# Mutating a minibinder against a transglycosylase SLT domain-containing protein

The binder covers a largely helical surface of this transglycosylase SLT domain-containing protein, where aromatic side chains lie among charged ones.

Target sequence: MDQLLTLPISPRDFVDKIVAPALALLPDAMDTPQARVMLTAIALQESALNARRQMPTGPARGLLQFEEGTRASRGGVWGVYLHEASRFWLDRLCRARGVPFAPREIWSALETDDVLAAGVARLLLFTDPRRLPAIHDTNGAWDLYARTWRPGKPHPTKWPDNHRRARQAAGVTDQP

Starting binder, 67 residues, contacting the target through two helices: MRILSKFELDSQDEIKALEQMIEELREDLKDPGLSPERRKYAEKGIKYFEKRIAKIREEMEEYRKKQ

Here is the predicted structure of the unmutated complex.
Amino acid sequence: MDQLLTLPISPRDFVDKIVAPALALLPDAMDTPQARVMLTAIALQESALNARRQMPTGPARGLLQFEEGTRASRGGVWGVYLHEASRFWLDRLCRARGVPFAPREIWSALETDDVLAAGVARLLLFTDPRRLPAIHDTNGAWDLYARTWRPGKPHPTKWPDNHRRARQAAGVTDQP
Amino acid sequence: MRILSKFELDSQDEIKALEQMIEELREDLKDPGLSPERRKYAEKGIKYFEKRIAKIREEMEEYRKKQ
């Protein structure tokens, strides 16, 4: 039974104690420096690592701020659930986390399971057919984030600093 | 033999990663306890990744023609 880290979570703790365990539950090929940077940058952008539900209100849950979505929209958790690239791995992740394999149940669990949240987020990124941006490609990373999370209020001015902080947390220097 | 560009090296690495994903799905398919529904989605995943690999190889071929 996993205990929740106290908010706010440092970016380094997020990488070491949440992202690394989540990626260990997915195929080895999904764990790359680029994936660790992307997940951390998105979490900083979406929640500042300081909220597990949409503040002050709304349907997003977990540090990566997933909505449930719908079968028709194929957004949010539903998108990961339906996509051929991710569905088998999402089922396996849910079994490893003890979560019923249904979009409503997965979405509900995101508020109390950070490892699940990071795993679902990695799978969402994997549904995009292009390879992950290079670790210093801040603009490419923004484009992928915008394409996959489709934020209603994107706040692009915060992204360069969040991406830089994510690189530092993952052990990547600013010198390529 | 010629020196491969960063694009070509990255594309080869992506193909290798997708091939590893396919191999892992095939190993999971060997489990006799795998439900029919999970087997169906594993098989669909393999076909999806095979299509991705074919697309990447097509892009690499087009890149080489422009060099």

All structures and binding changes here are computed, not measured. Each mutant is made from, and compared with, the parent sequence, meaning the best binder so far.

## E24A

Binder E24, in helix 1, touches target P27 and W89 and forms a salt bridge with R92. With E24A, is predicted binding tightened or loosened?

Tightened, by the look of it, and this mutant becomes the parent sequence. A24 keeps the W89 contact. A small nonpolar group may suit this spot well enough to outweigh the lost bridge.

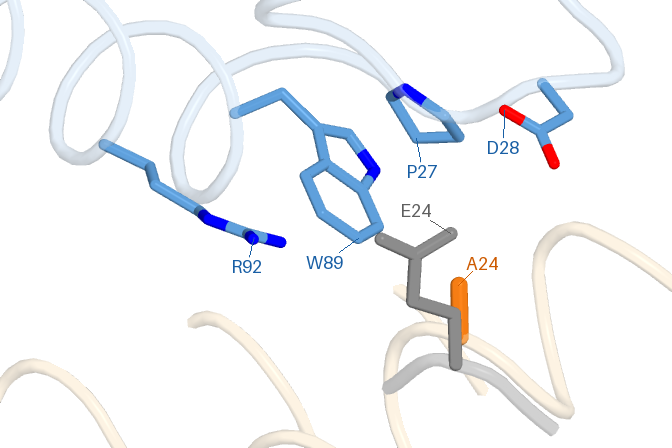
E24A near target P27, D28, W89 and R92, with the old side chain gray, the new one orange and target residues blue. Each close-up shows one of several predicted models, with close polar atoms joined by dashes; the description keeps to bonds found in a majority of the models.

## Q20S, L34Y and Y41I

Binder Q20 touches target A29, loop residue L34 meets target F88, and Y41 in helix 2 hydrogen-bonds to target R87. What is the best estimate for Q20S, L34Y and Y41I together?

Binding weakens, by this estimate. S20 only grazes A29, Y34 still meets F88, and I41 touches R87 and F88 without the hydrogen bond. No single mutation can be blamed.

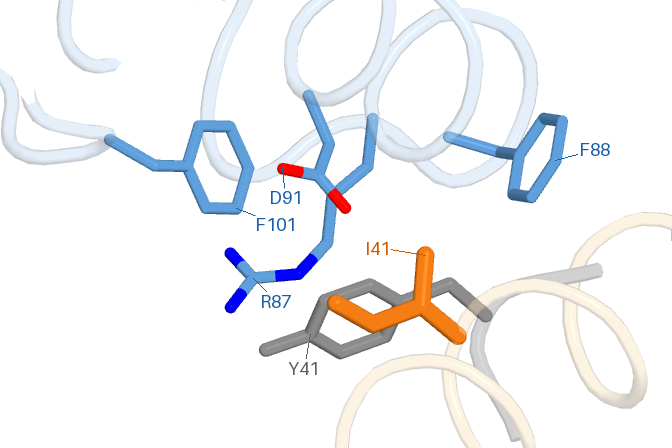
Y41I near target R87, F88, D91 and F101.

## S11N, A17F and Y41W

Binder S11 has no steady contact, A17 grazes target A29, and Y41 leans on target R87. Would S11N, A17F and Y41W alter predicted binding?

Yes, it is stronger, and all three carry forward. N11 stays off the target, F17 covers A29 and F126, and W41 spans R87, F88, D91 and F101. The larger rings probably bury more surface, though neither is tested alone.

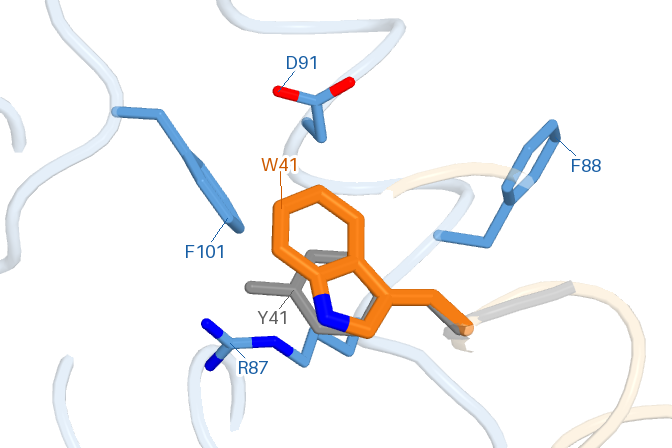
Y41W near target R87, F88, D91 and F101.

## E14T, A24V and R52K

Binder E14 touches target R131, A24 meets target P27 and W89, and R52 hydrogen-bonds to the backbone of target P129. Do E14T, A24V and R52K reduce predicted binding?

Yes, they reduce it. V24 keeps its partners, but T14 only brushes P129 and R131, and K52 touches P129 without the hydrogen bond. A looser hold on this target loop may be responsible.

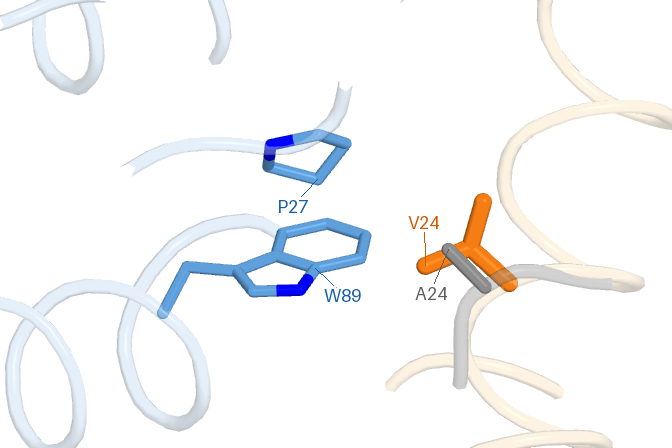
A24V near target P27 and W89.

## K16R

Binder K16, in helix 1, has no lasting target contact. With K16R, is modelled binding tightened or loosened?

Seemingly neither, so the parent sequence stays. R16 keeps the charge and likewise stays off the target.

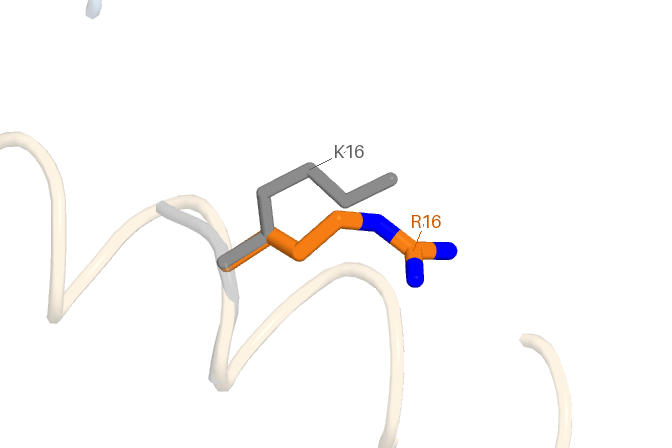
K16R, with no target residue close enough to draw.

## E14D, A24I and L25P

Binder E14 touches target R131, A24 meets target P27 and W89, and L25 rests on target F88 and W89. Are E14D, A24I and L25P expected to strengthen, weaken or preserve binding?

They preserve it, by this estimate, and are not adopted. D14 forms a salt bridge with R131 as binder D10 loses its own, while I24 and P25 both touch F88 and W89. Proline usually strains a helix, so gains and losses may be cancelling.

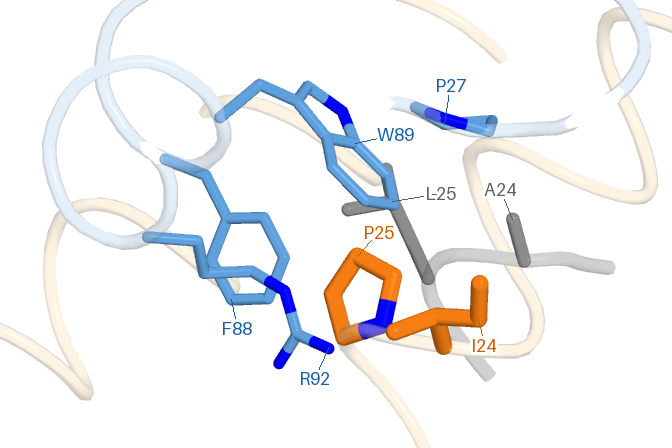
A24I and L25P near target P27, F88, W89 and R92.

## L34A

Binder L34 reaches from its loop to target F88. Would L34A bind any differently from the parent sequence?

Yes, more weakly, the prediction says. A34 loses touch with the target, suggesting that alanine is too short to cover the ring.

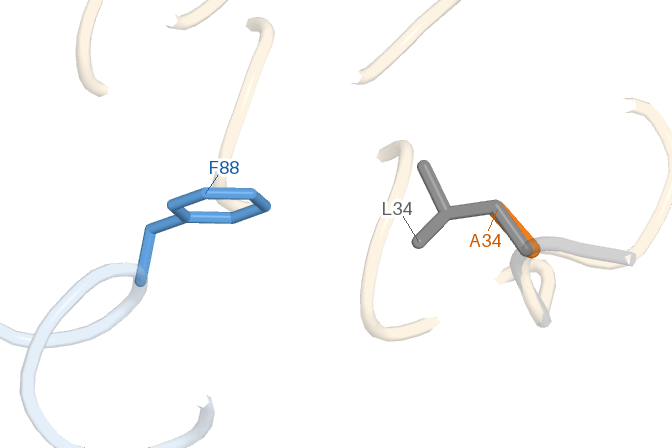
L34A near target F88.

## A42I

Binder A42, in helix 2, sits against target F88. Does A42I reduce predicted binding?

Yes, sharply. I42 still touches F88, but binder L34 loses that ring and binder A24 loses target P27. The extra bulk probably pushes neighbouring contacts apart.

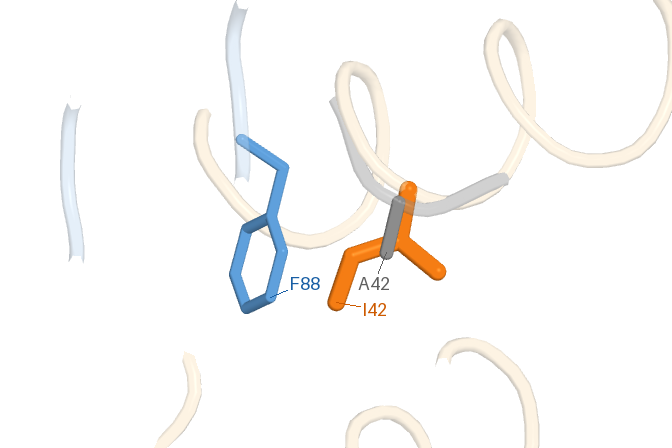
A42I near target F88.

## D10S, F17P and L25F

Binder D10 holds target R131 by a salt bridge and a backbone hydrogen bond, F17 covers target A29 and F126, and L25 meets target F88 and W89. With D10S, F17P and L25F, is predicted binding tightened or loosened?

Loosened, by the look of it. F25 keeps both aromatic partners, but S10 and P17 lose their contacts. Either loss, or helix strain from proline, could explain the drop.

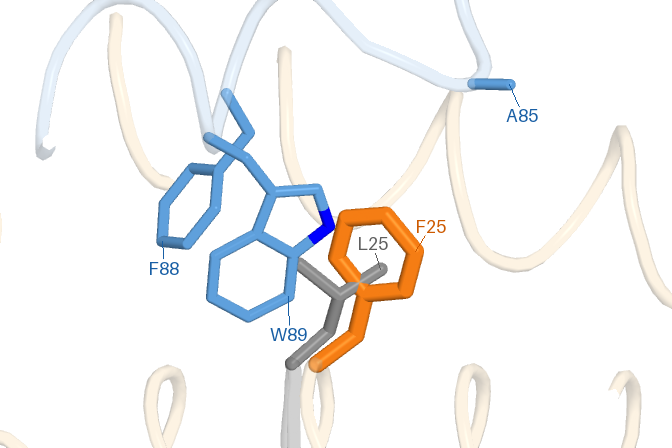
L25F near target A85, F88 and W89.

## D13E

Binder D13, in helix 1, just brushes target R131. Is D13E expected to strengthen, weaken or preserve binding?

It preserves it, by this estimate, and the parent sequence stays. E13 makes no steady contact, so the original touch probably matters little.

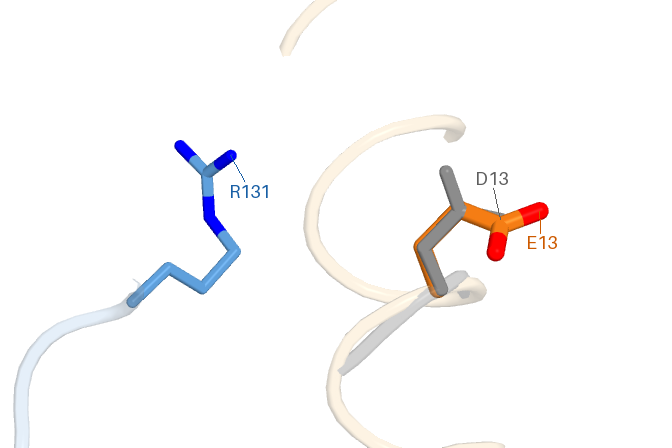
D13E near target R131.

## D13L, L25I and R38F

Binder D13 brushes target R131, and L25 meets target F88 and W89. Binder R38, in helix 2, forms a salt bridge with target D91, close to the like-charged R95. Would D13L, L25I and R38F change predicted binding?

Yes, it is far weaker. L13 is off the target, I25 keeps its partners, and F38 touches F88, D91, R92 and R95. Trading the bridge for a nonpolar ring among charges is a plausible cause, though not isolated here.

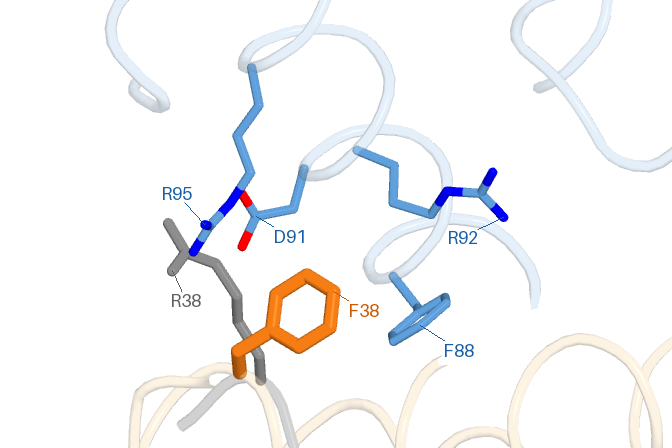
R38F near target F88, D91, R92 and R95.

## A42V

Binder A42 presents only a methyl group to target F88. Does A42V reduce modelled binding?

Yes, greatly. V42 touches F88, but the same neighbouring contacts vanish as with isoleucine. Even this smaller branched side chain seems too bulky.

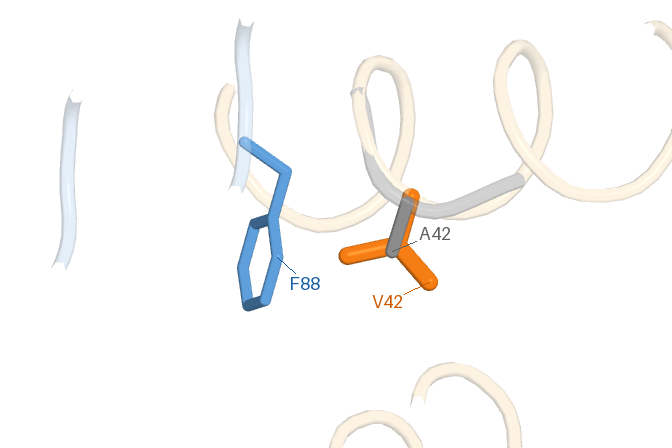
A42V near target F88.

## R38H

Binder R38 pairs with target D91 and lies against R95. With R38H, is predicted binding tightened or loosened?

Much loosened, by the look of it. H38 hydrogen-bonds to D91, but the salt bridge and R95 contact are gone. Since phenylalanine also loses the bridge, arginine's charge and reach seem important.

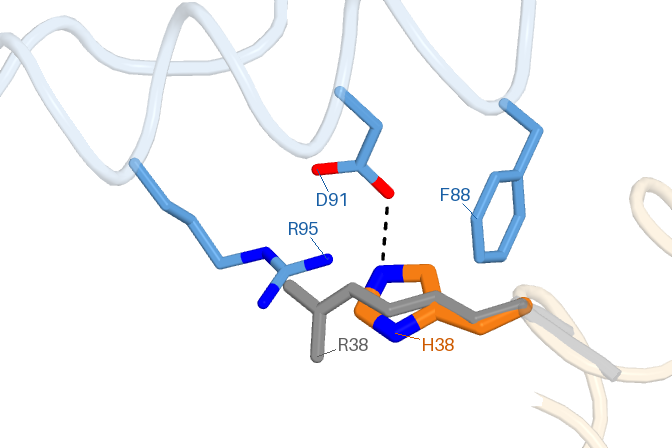
R38H near target F88, D91 and R95.

## Y48K

Binder Y48, in helix 2, lies across target H83, E84 and A85. What is the best estimate of binding with Y48K?

It weakens greatly, by this estimate. K48 touches H83 and A85 but forms no salt bridge with E84. A flexible chain probably replaces the broad ring poorly.

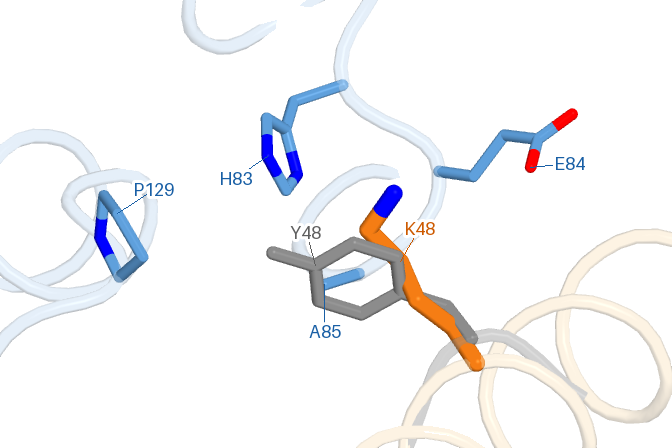
Y48K near target H83, E84, A85 and P129.

## M21L, A42M and R52N

Binder M21 nestles among target P27, M30, W89 and F126, A42 meets target F88, and R52 bonds to the backbone of target P129. Would M21L, A42M and R52N alter predicted binding?

Yes, it is weaker. L21 keeps its partners, while N52 loses the target. M42 touches F88, but binder D28 and L34 no longer do. Crowding at 42 and the lost hydrogen bond may both contribute.

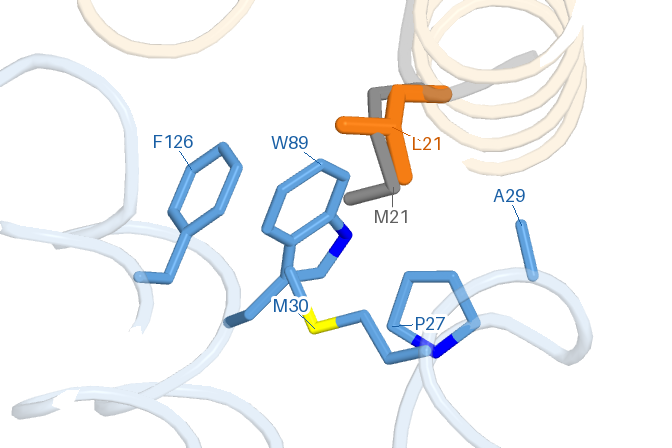
M21L near target P27, A29, M30, W89 and F126.

## F49Y

Binder F49, in helix 2, rests on target A85 and F126. Does F49Y reduce predicted binding?

No, it increases it, and this mutant becomes the parent sequence. Y49 keeps both contacts and hydrogen-bonds to W89 and the A85 backbone. The added hydroxyl apparently finds polar partners without sacrificing the ring's packing.

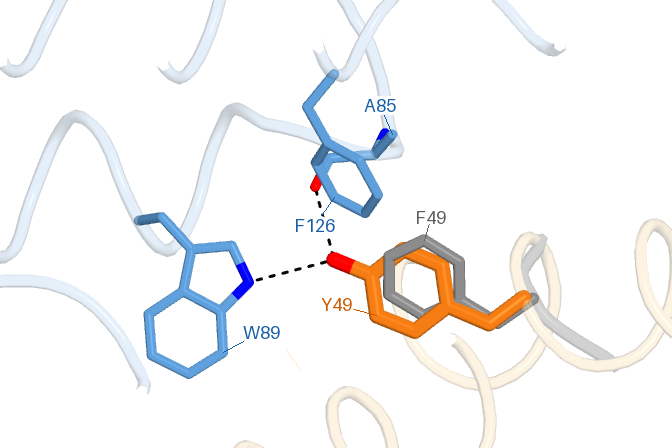
F49Y near target A85, W89 and F126.

## L18A, D28W and W41E

Binder L18 grazes target F126, D28 touches target F88 and pairs with R92, and W41 spans target R87, F88, D91 and F101. With L18A, D28W and W41E, is predicted binding tightened or loosened?

Loosened, by the look of it. A18 loses contact, W28 meets F88, W89 and R92 without a salt bridge, and E41 touches only R87, gaining one. Binder Y49 also loses its hydrogen bonds. The new bridge may not repay these losses.

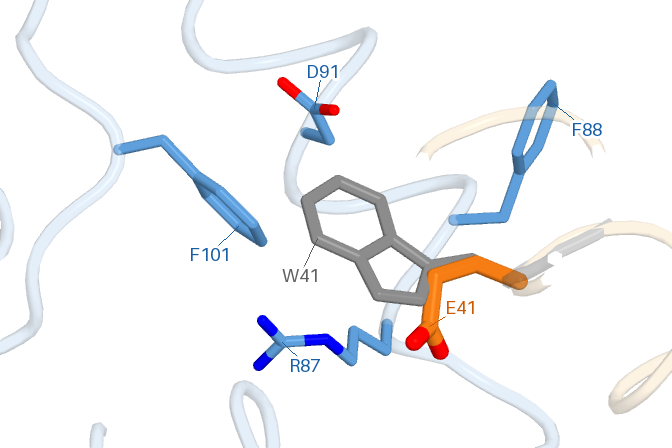
W41E near target R87, F88, D91 and F101.

## The resulting binder

The best design carries S11N, A17F, E24A, Y41W and F49Y. Its modelled interface is confident, and it is predicted to bind far better than the start.

Final sequence: MRILSKFELDNQDEIKFLEQMIEALREDLKDPGLSPERRKWAEKGIKYYEKRIAKIREEMEEYRKKQ

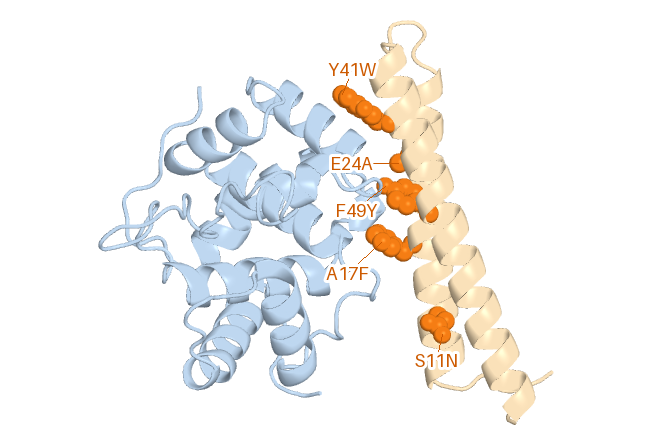
The final complex, with the target pale blue, the binder pale orange and side chains that differ from the start as orange spheres.

## What the target wants

The predictions favor nonpolar cover over target F88, W89 and F126, supplied by binder F17, M21, A24, L25 and L34. Along helix 2 they favor a broad ring at 48 and tyrosine at 49, which both packs and hydrogen-bonds. Tryptophan at 41 also looks suitable, although it and F17 are supported only by combined mutations.

Among polar contacts, the clearest preference is for binder R38 opposite target D91. Binder D10, D28 and R52, which hold target R131, R92 and the P129 backbone, seem worth keeping on weaker evidence. Binder positions 13 and 16 tolerate conservative swaps.

Above all, the predictions argue against enlarging binder A42, replacing R38 with a ring, or exchanging Y48 for lysine. They also discourage trimming L34 to alanine or restoring glutamate at 24.